Reshaping a nanobody against the plasmid maintenance system killer protein

The target is the bacterial plasmid maintenance system killer protein, the toxin half of a toxin–antitoxin pair, and the binder is a nanobody. Binding was never measured here: the structures and the effects of every mutation are outputs of a structure prediction model. Residues are numbered sequentially along each chain shown, not by an antibody scheme.

Target sequence: MELHFKSRKLEKSCSVERESVRMWGAERSRVVRRRLAELAAAESLAVISCLPPARLHPLSGDRDGQFAVDVQHPFRLVFEPYQDEIPCLADGGVDKAKITAIRILGVEDYHGR

Starting nanobody: QVQLVESGGGLVQAGGSLRLSCAASGRTDEIRATGWFRQAPGKERDIVAAIYSDRGGTYYADSVKGRFTISRDNAKNTVYLQMNSLKPEDTAVYYCNAAFYDSSRGIIRPSWGQGTQVTVSS

Folding the sequences together gives this model.
Amino acid sequence: MELHFKSRKLEKSCSVERESVRMWGAERSRVVRRRLAELAAAESLAVISCLPPARLHPLSGDRDGQFAVDVQHPFRLVFEPYQDEIPCLADGGVDKAKITAIRILGVEDYHGR
Amino acid sequence: QVQLVESGGGLVQAGGSLRLSCAASGRTDEIRATGWFRQAPGKERDIVAAIYSDRGGTYYADSVKGRFTISRDNAKNTVYLQMNSLKPEDTAVYYCNAAFYDSSRGIIRPSWGQGTQVTVSS
Repeated sequence: MELHFKSRKLEKSCSVERESVRMWGAERSRVVRRRLAELAAAESLAVISCLPPARLHPLSGDRDGQFAVDVQHPFRLVFEPYQDEIPCLADGGVDKAKITAIRILGVEDYHGR
Repeated sequence: QVQLVESGGGLVQAGGSLRLSCAASGRTDEIRATGWFRQAPGKERDIVAAIYSDRGGTYYADSVKGRFTISRDNAKNTVYLQMNSLKPEDTAVYYCNAAFYDSSRGIIRPSWGQGTQVTVSS
């Protein structure tokens, strides 16, 4: 999939090793960069559901339509579908097989906003 | 910006070995990870193994752990998949993939090779 970024700062933190380490430290940045590589290599968001270490899950409430994958506990990488049409399943959930571009929103802990 | 060429596929008997190669060219300094994927007829393309640019960390699918080894030769810009103890269920087209930072577009995106056929006869 194509991985877009919410901001230039986030783009550099995700894409440049020195900036990643400055932002998250050596160990967390390594896991973040691995998750980004896994997301990029996936043909659609549906493929990520088959990667147990990622633990892909939807967010809810005021974050409805967003997704997270685990990085170094308790942190997660948060993103959303980033395409003109966001197809849904009959139950109203996002059709992950139709999602081929995402926008990375940030890295946050499970208790932070 | 990154081009990938696979080689080393072929026909082999069950229990045999093959070594796949993925040669990268272009902006190879932008590569963040290289992986092998496979697609059997009528199936989805599944991850087999990956190697990350940071310290060479690796990932293996459970179905290939202990049989397959991914490695990288930085001098040649080449990633290898050593496949041992091959089984008929390993029969697939094997694709190389690189996740790279496309700095001109400000995104991370994949580049795919053309694929190489691996056939394991019983």

The site poses a mixed chemical problem. One target helix offers small, greasy alanines (Ala37, Ala40, Ala41) beside a cluster of positive arginines (Arg30, Arg33, Arg34). Acidic residues (Glu2, Glu11, Glu38, Glu43) are scattered around them, and a strand at Leu3 offers its backbone. A binder must cover the greasy surface while matching each charge. In the starting model, the binder's Asp54 formed salt bridges with the target's arginines, its Arg105 paired with target Glu2, and its Ile108 made backbone hydrogen bonds with target Leu3. Each variant below carried one mutation and was compared with the reference, the best design so far.

1. The first variant was Ile107Thr, in CDR3. In the reference, the binder's Ile107 lay against Glu2, Leu3 and His4 of the target. The mutation was predicted to be harmless, and the reference was kept. Thr107 held the same three contacts and added a hydrogen bond to target Glu2, which may have offset the loss of greasy surface.

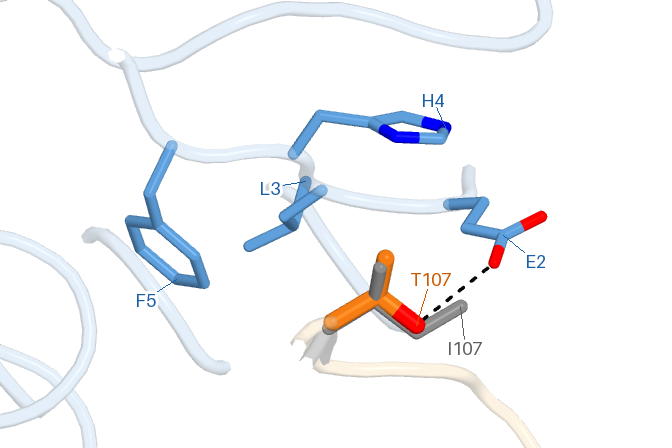
Close-up of Ile107Thr, with the old side chain gray, the new one orange and the target's Glu2, Leu3, His4 and Phe5 blue. These views use one predicted model apiece and draw its polar contacts as dashes; the text follows the consensus of the predictions, so the two can differ.

2. Next came Asn97Glu, also in CDR3, where the binder's Asn97 rested on target Ala41. This mutation was predicted to be strongly harmful, so the reference stayed. The model could not place the variant reliably, so its contacts cannot be read. A likely reason is that a negative charge is poorly suited to a spot facing a nonpolar alanine.

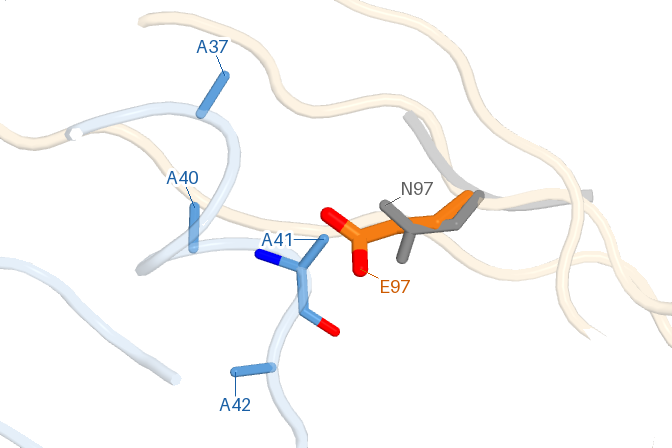
Close-up of Asn97Glu, laid onto the earlier design's pose, near the target's Ala37, Ala40, Ala41 and Ala42.

3. Arg32Ser changed CDR1. The binder's Arg32 had reached the backbone of target Ser15 with a side-chain hydrogen bond. The variant was expected to reduce affinity and was not carried forward. Ser32 instead made a hydrogen bond from its own backbone to target Arg33. The shorter side chain probably covered less of the target.

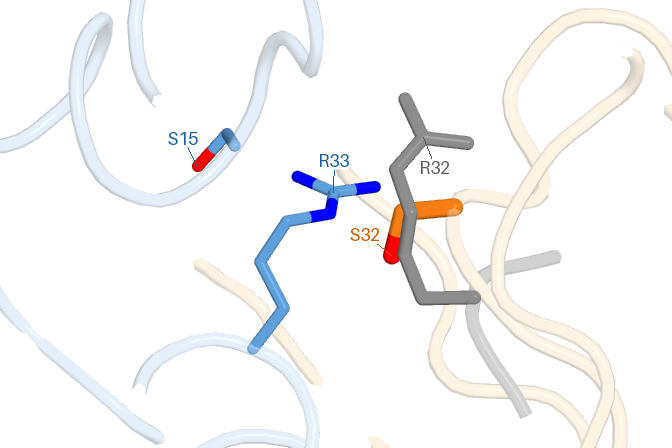
Close-up of Arg32Ser beside the target's Ser15 and Arg33.

4. Arg109Gly removed a long, positive side chain near the end of CDR3, one that had only grazed target Met1 and Glu2. A large loss of affinity was predicted, and the reference remained in place. Again the model settled on no trustworthy arrangement. So slight a contact does not explain so large an effect, though losing a positive charge near target Glu2 may have contributed.

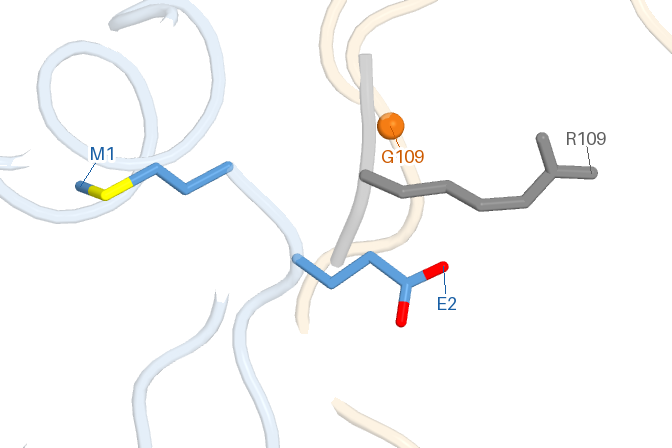
Close-up of Arg109Gly, laid onto the earlier design's pose, near the target's Met1 and Glu2.

5. Gly106Asp placed an acid in CDR3, where the binder's Gly106 had come only lightly near target Phe5 and Glu11. The mutation was predicted to be harmful, leaving the reference as it was. The whole binding pose moved: the binder's Arg32 now paired with target Glu11, but Arg45 lost its salt bridge with target Glu43 and Tyr52 came away from target Arg34. Repulsion between Asp106 and target Glu11 is a plausible cause.

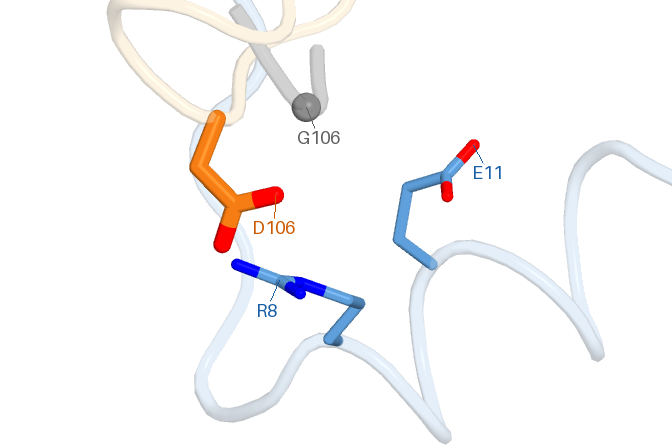
Close-up of Gly106Asp near the target's Arg8 and Glu11.

6. Arg32Leu returned to CDR1, again replacing the arginine that bonded to the backbone of target Ser15. This variant was expected to enhance affinity, and it became the new reference. Leu32 lay against target Arg33, while the binder's Ile108 gained contact with target Leu36. A greasy side chain probably suited this partly nonpolar surface better than a charged or small polar one.

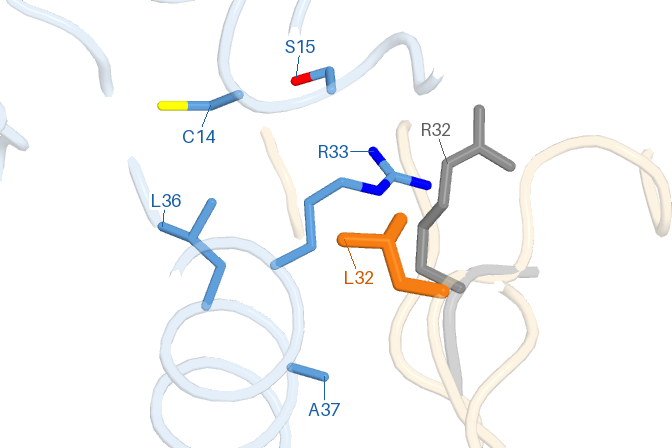
Close-up of Arg32Leu among the target's Cys14, Ser15, Arg33, Leu36 and Ala37.

7. Leu32Pro tested another nonpolar residue at the same place, where the binder's Leu32 now covered target Arg33. It was predicted to be strongly harmful, and Leu32 was retained. Pro32 only brushed Arg33. Elsewhere, Tyr52 lost its hydrogen bond to target Glu38, Asp54 its salt bridge with target Arg34, and Ile108 its contact with target Leu36. Proline's rigid backbone may have disturbed the loop.

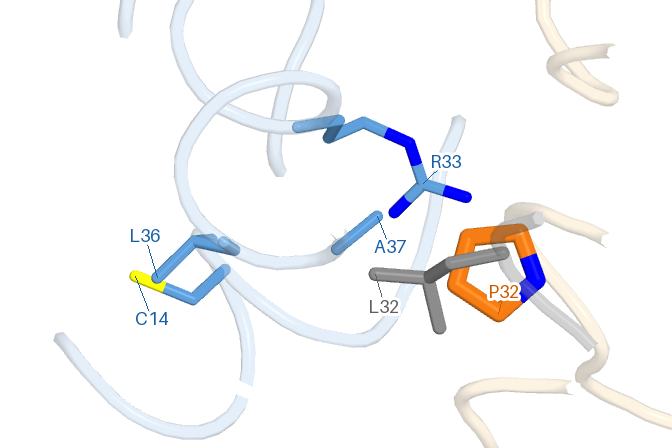
Close-up of Leu32Pro near the target's Cys14, Arg33, Leu36 and Ala37.

8. Tyr101Gln altered a central CDR3 residue. The binder's Tyr101 hydrogen-bonded to target Glu11 and Lys12 and lay over Glu11 and Ser15. Affinity was expected to fall sharply, so the reference was unchanged. Gln101 kept the bond to Glu11 and the contact with Ser15 but lost the bond to Lys12. The binder's Leu32, Tyr52 and Asp54 also lost contacts. The missing aromatic ring is a likely cause.

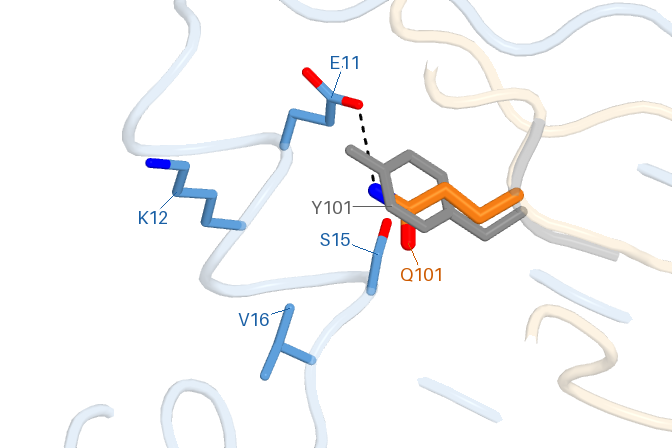
Close-up of Tyr101Gln among the target's Glu11, Lys12, Ser15 and Val16.

9. Ala99Gly trimmed a small CDR3 side chain that rested on target Ala37. The mutation was predicted to be neutral, and the reference kept its alanine. Gly99 only skimmed target Ala40, and the binder's Pro110 lost its own contact there. Since just one methyl group was removed, there was probably little to lose.

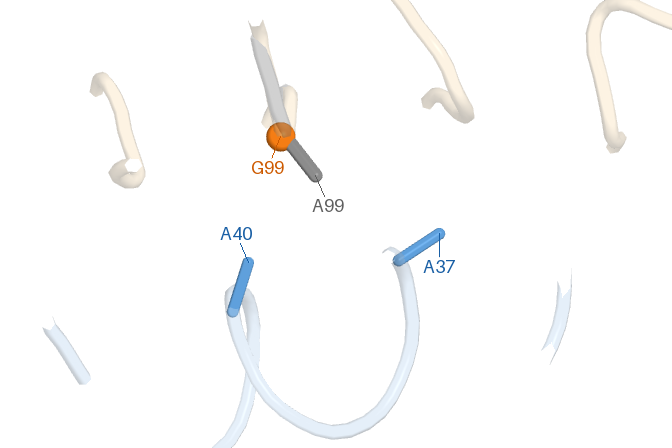
Close-up of Ala99Gly near the target's Ala37 and Ala40.

10. Tyr101Lys revisited the tyrosine that bonded to target Glu11 and Lys12. The variant was predicted to be strongly harmful and was set aside. Lys101 still lay over Glu11 and Ser15, but both hydrogen bonds were gone, as were Leu32's contact with target Arg33, Tyr52's bond to Glu38 and Asp54's salt bridge with Arg34. As with glutamine, a flexible chain was probably a poor substitute for the aromatic ring.

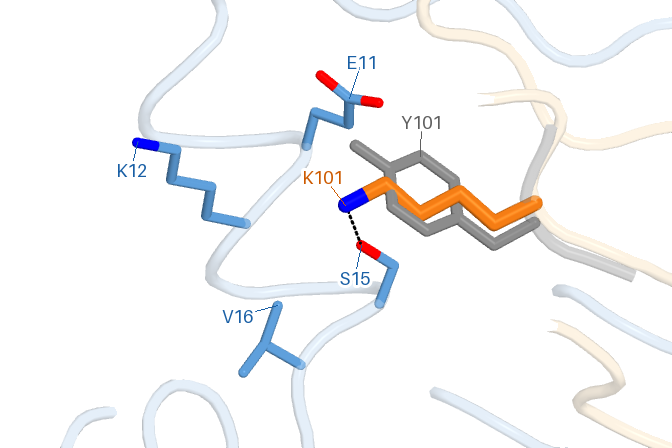
Close-up of Tyr101Lys among the target's Glu11, Lys12, Ser15 and Val16.

11. Gly57Tyr added a large aromatic side chain in CDR2, where the binder's Gly57 had just met target Arg34. It was expected to leave affinity about the same, and the reference stood. Tyr57 did cover Arg34, but the binder's Phe37 lost its contact with target Ala41, which may have cancelled the gain.

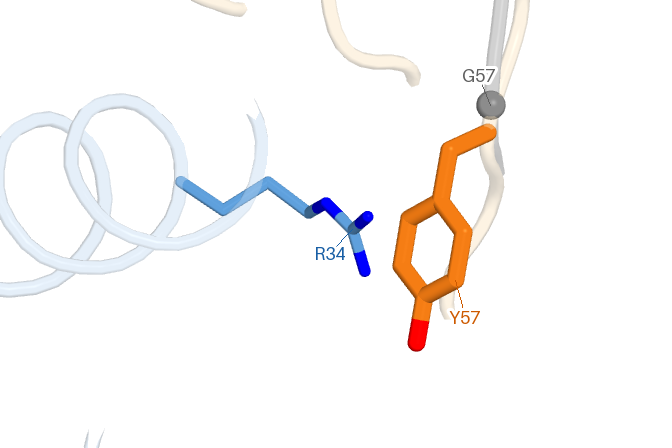
Close-up of Gly57Tyr beside the target's Arg34.

12. Arg109Lys exchanged one positive side chain for another at a position lightly touching target Met1, Glu2 and Ala40. The mutation was predicted to be harmless, with no change of reference. Lys109 kept the same light contacts. Its retained positive charge near target Glu2 probably made the exchange tolerable.

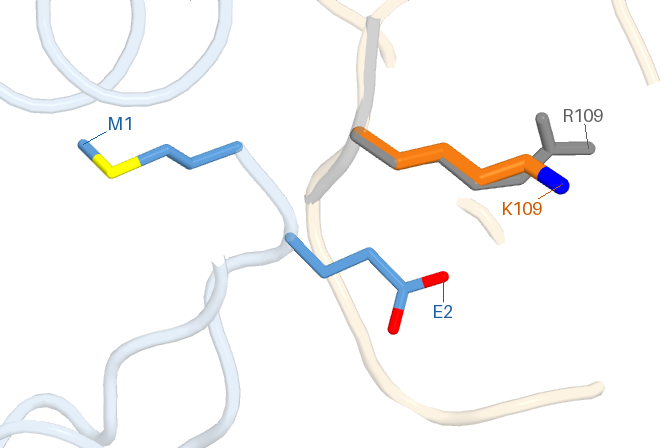
Close-up of Arg109Lys near the target's Met1 and Glu2.

13. Tyr52Arg replaced a CDR2 tyrosine that covered target Arg34 and Ala37 and hydrogen-bonded to Glu38. The variant was expected to reduce affinity, so Tyr52 was kept. Arg52 still touched Arg34 but sat close to target Arg30, and the binder's Asp54 lost its salt bridge with Arg34. Adding positive charge to an arginine-rich patch probably caused repulsion.

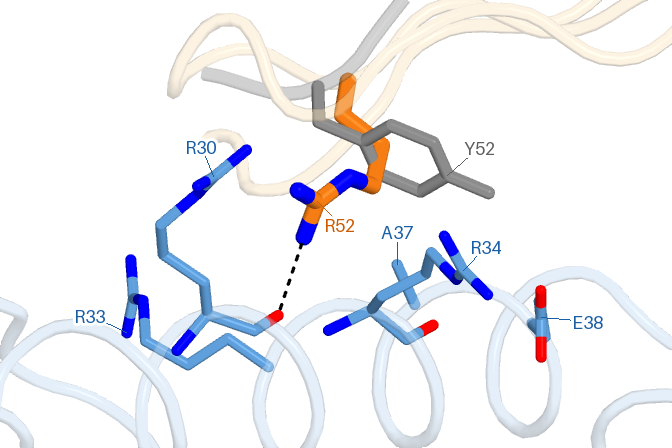
Close-up of Tyr52Arg among the target's Arg30, Arg33, Arg34, Ala37 and Glu38.

14. Asn97Gly removed the CDR3 side chain resting on target Ala41. No real change in affinity was predicted, and the reference was left alone. Gly97 made no lasting contact, and the model also lost the binder's Phe37 contact with Ala41, Arg45's salt bridge with Glu43 and Tyr52's bond to Glu38. These losses do not explain the neutral result.

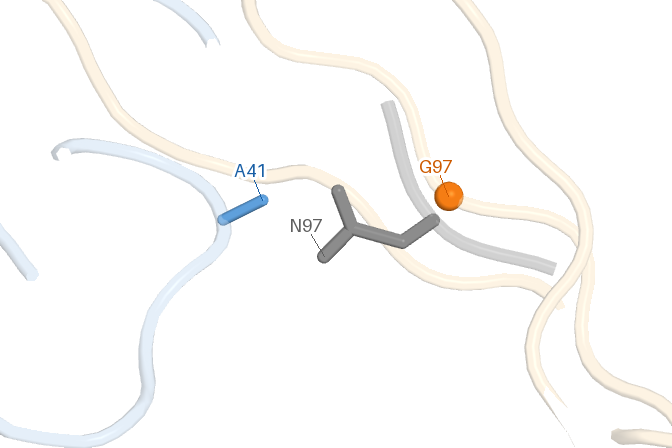
Close-up of Asn97Gly near the target's Ala41.

15. Ala99Pro enlarged the CDR3 side chain lying on target Ala37. The mutation was predicted to be helpful, and the variant became the new reference. Pro99 covered Ala37, Ala40 and Ala41 together, and the binder's Leu32 moved from target Arg33 to Ala37. Phe37 and Arg45 lost contacts with Ala41 and Glu43. The wider nonpolar contact probably outweighed those losses.

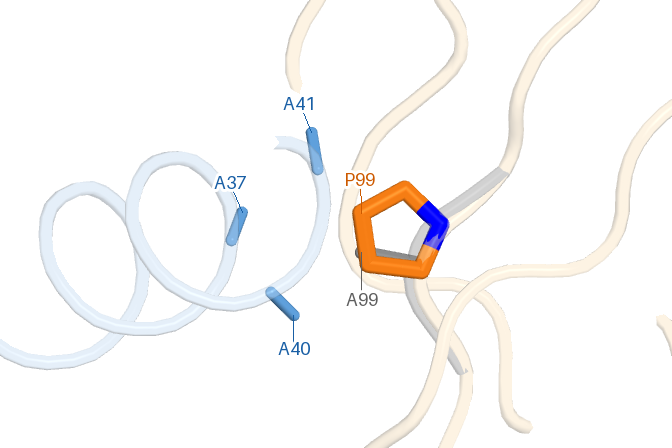
Close-up of Ala99Pro against the target's Ala37, Ala40 and Ala41.

16. Ile108Leu swapped two greasy residues of equal size in CDR3. The binder's Ile108 shared backbone hydrogen bonds with target Leu3 and lay against Leu3, Phe5, Ser15 and Leu36. The variant was expected to match the reference, which was retained. Leu108 preserved every one of these contacts, consistent with its similar size and greasiness.

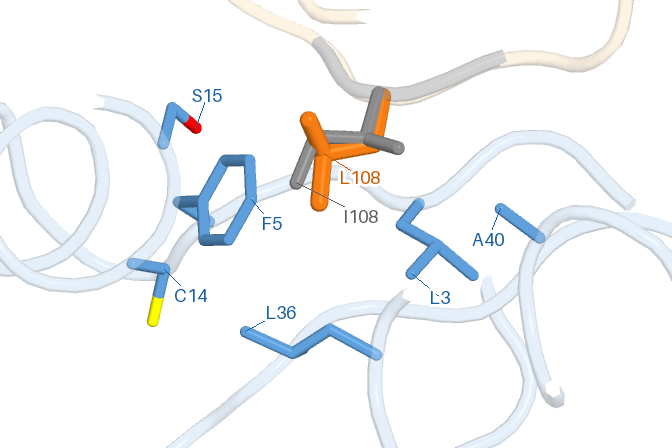
Close-up of Ile108Leu among the target's Leu3, Phe5, Cys14, Ser15, Leu36 and Ala40.

17. Gly106Gln put a longer, uncharged side chain where the binder's Gly106 lightly met target Phe5 and Glu11. It was predicted to be neutral, and glycine stayed in the reference. Gln106 lay against Glu11, while Tyr101 lost its hydrogen bond to target Lys12. Having no negative charge, glutamine probably avoided the repulsion suspected for aspartate.

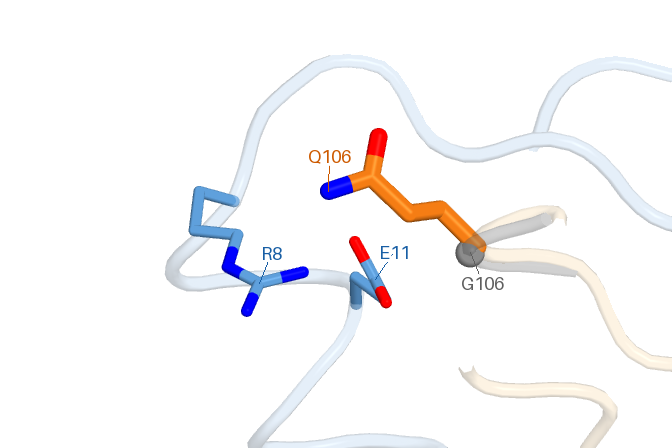
Close-up of Gly106Gln near the target's Arg8 and Glu11.

18. Pro110Asp changed a CDR3 residue that slightly touched target Met1 and Ala40. This mutation was predicted to be harmful, and the reference held. Asp110 gained contact with Ala40, but the binder's Arg45, Tyr52 and Asn97 lost contacts with target Glu43, Glu38 and Ala41, respectively. A charged group against a nonpolar alanine was probably unfavorable.

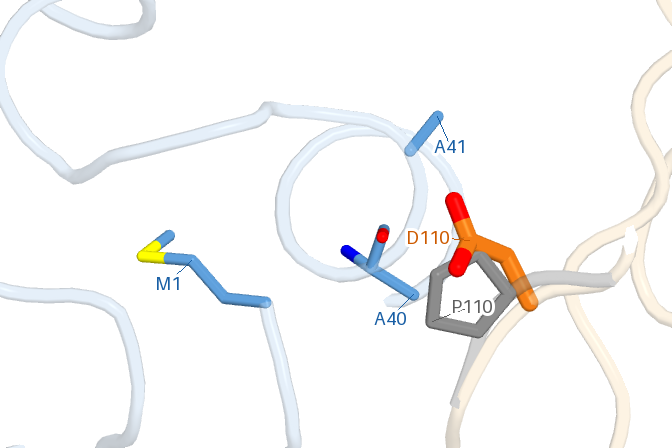
Close-up of Pro110Asp near the target's Met1, Ala40 and Ala41.

The overall best design was therefore the starting nanobody with Arg32Leu + Ala99Pro, predicted to be much better than the start.

Final nanobody: QVQLVESGGGLVQAGGSLRLSCAASGRTDEILATGWFRQAPGKERDIVAAIYSDRGGTYYADSVKGRFTISRDNAKNTVYLQMNSLKPEDTAVYYCNAPFYDSSRGIIRPSWGQGTQVTVSS

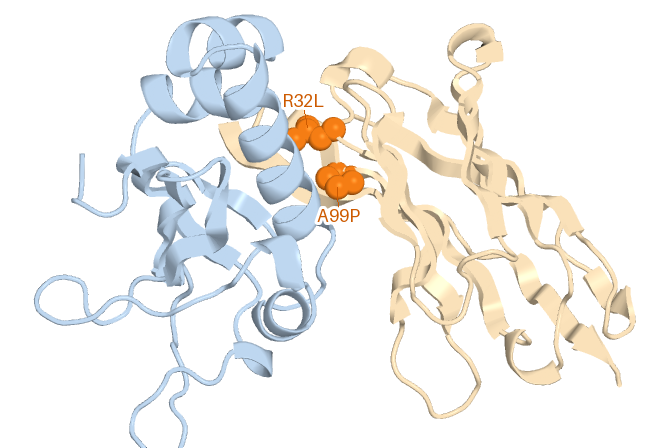
The whole final complex, with the target pale blue, the binder pale orange and the side chains that differ from the start shown as orange spheres.

What this target wants from a binder, as far as the predictions favor, is greasy contact on the alanine helix framed by well-matched charges. At position 32 they favored leucine over arginine, serine or proline. At position 99 they favored proline, while alanine and glycine were about equal. Tyrosine at 101 looked hard to replace: both polar, flexible substitutes were strongly harmful. Tyrosine at 52 was favored over arginine, which added positive charge beside the target's arginines.

Positions 107 and 108 faced the target's strand and accepted modest changes, to threonine and leucine respectively. Position 109 favored a positive side chain, although its light contacts leave the reason uncertain. Asp54 and Arg105 formed salt bridges in the final model, but neither was varied, so their importance remains an inference.

The clearest thing to avoid was new negative charge in CDR3: acids at 97, 106 and 110 were all predicted to be harmful, whereas glycine at 97 and glutamine at 106 were tolerated. An acid is better aimed at the target's arginines, where Asp54 already sits.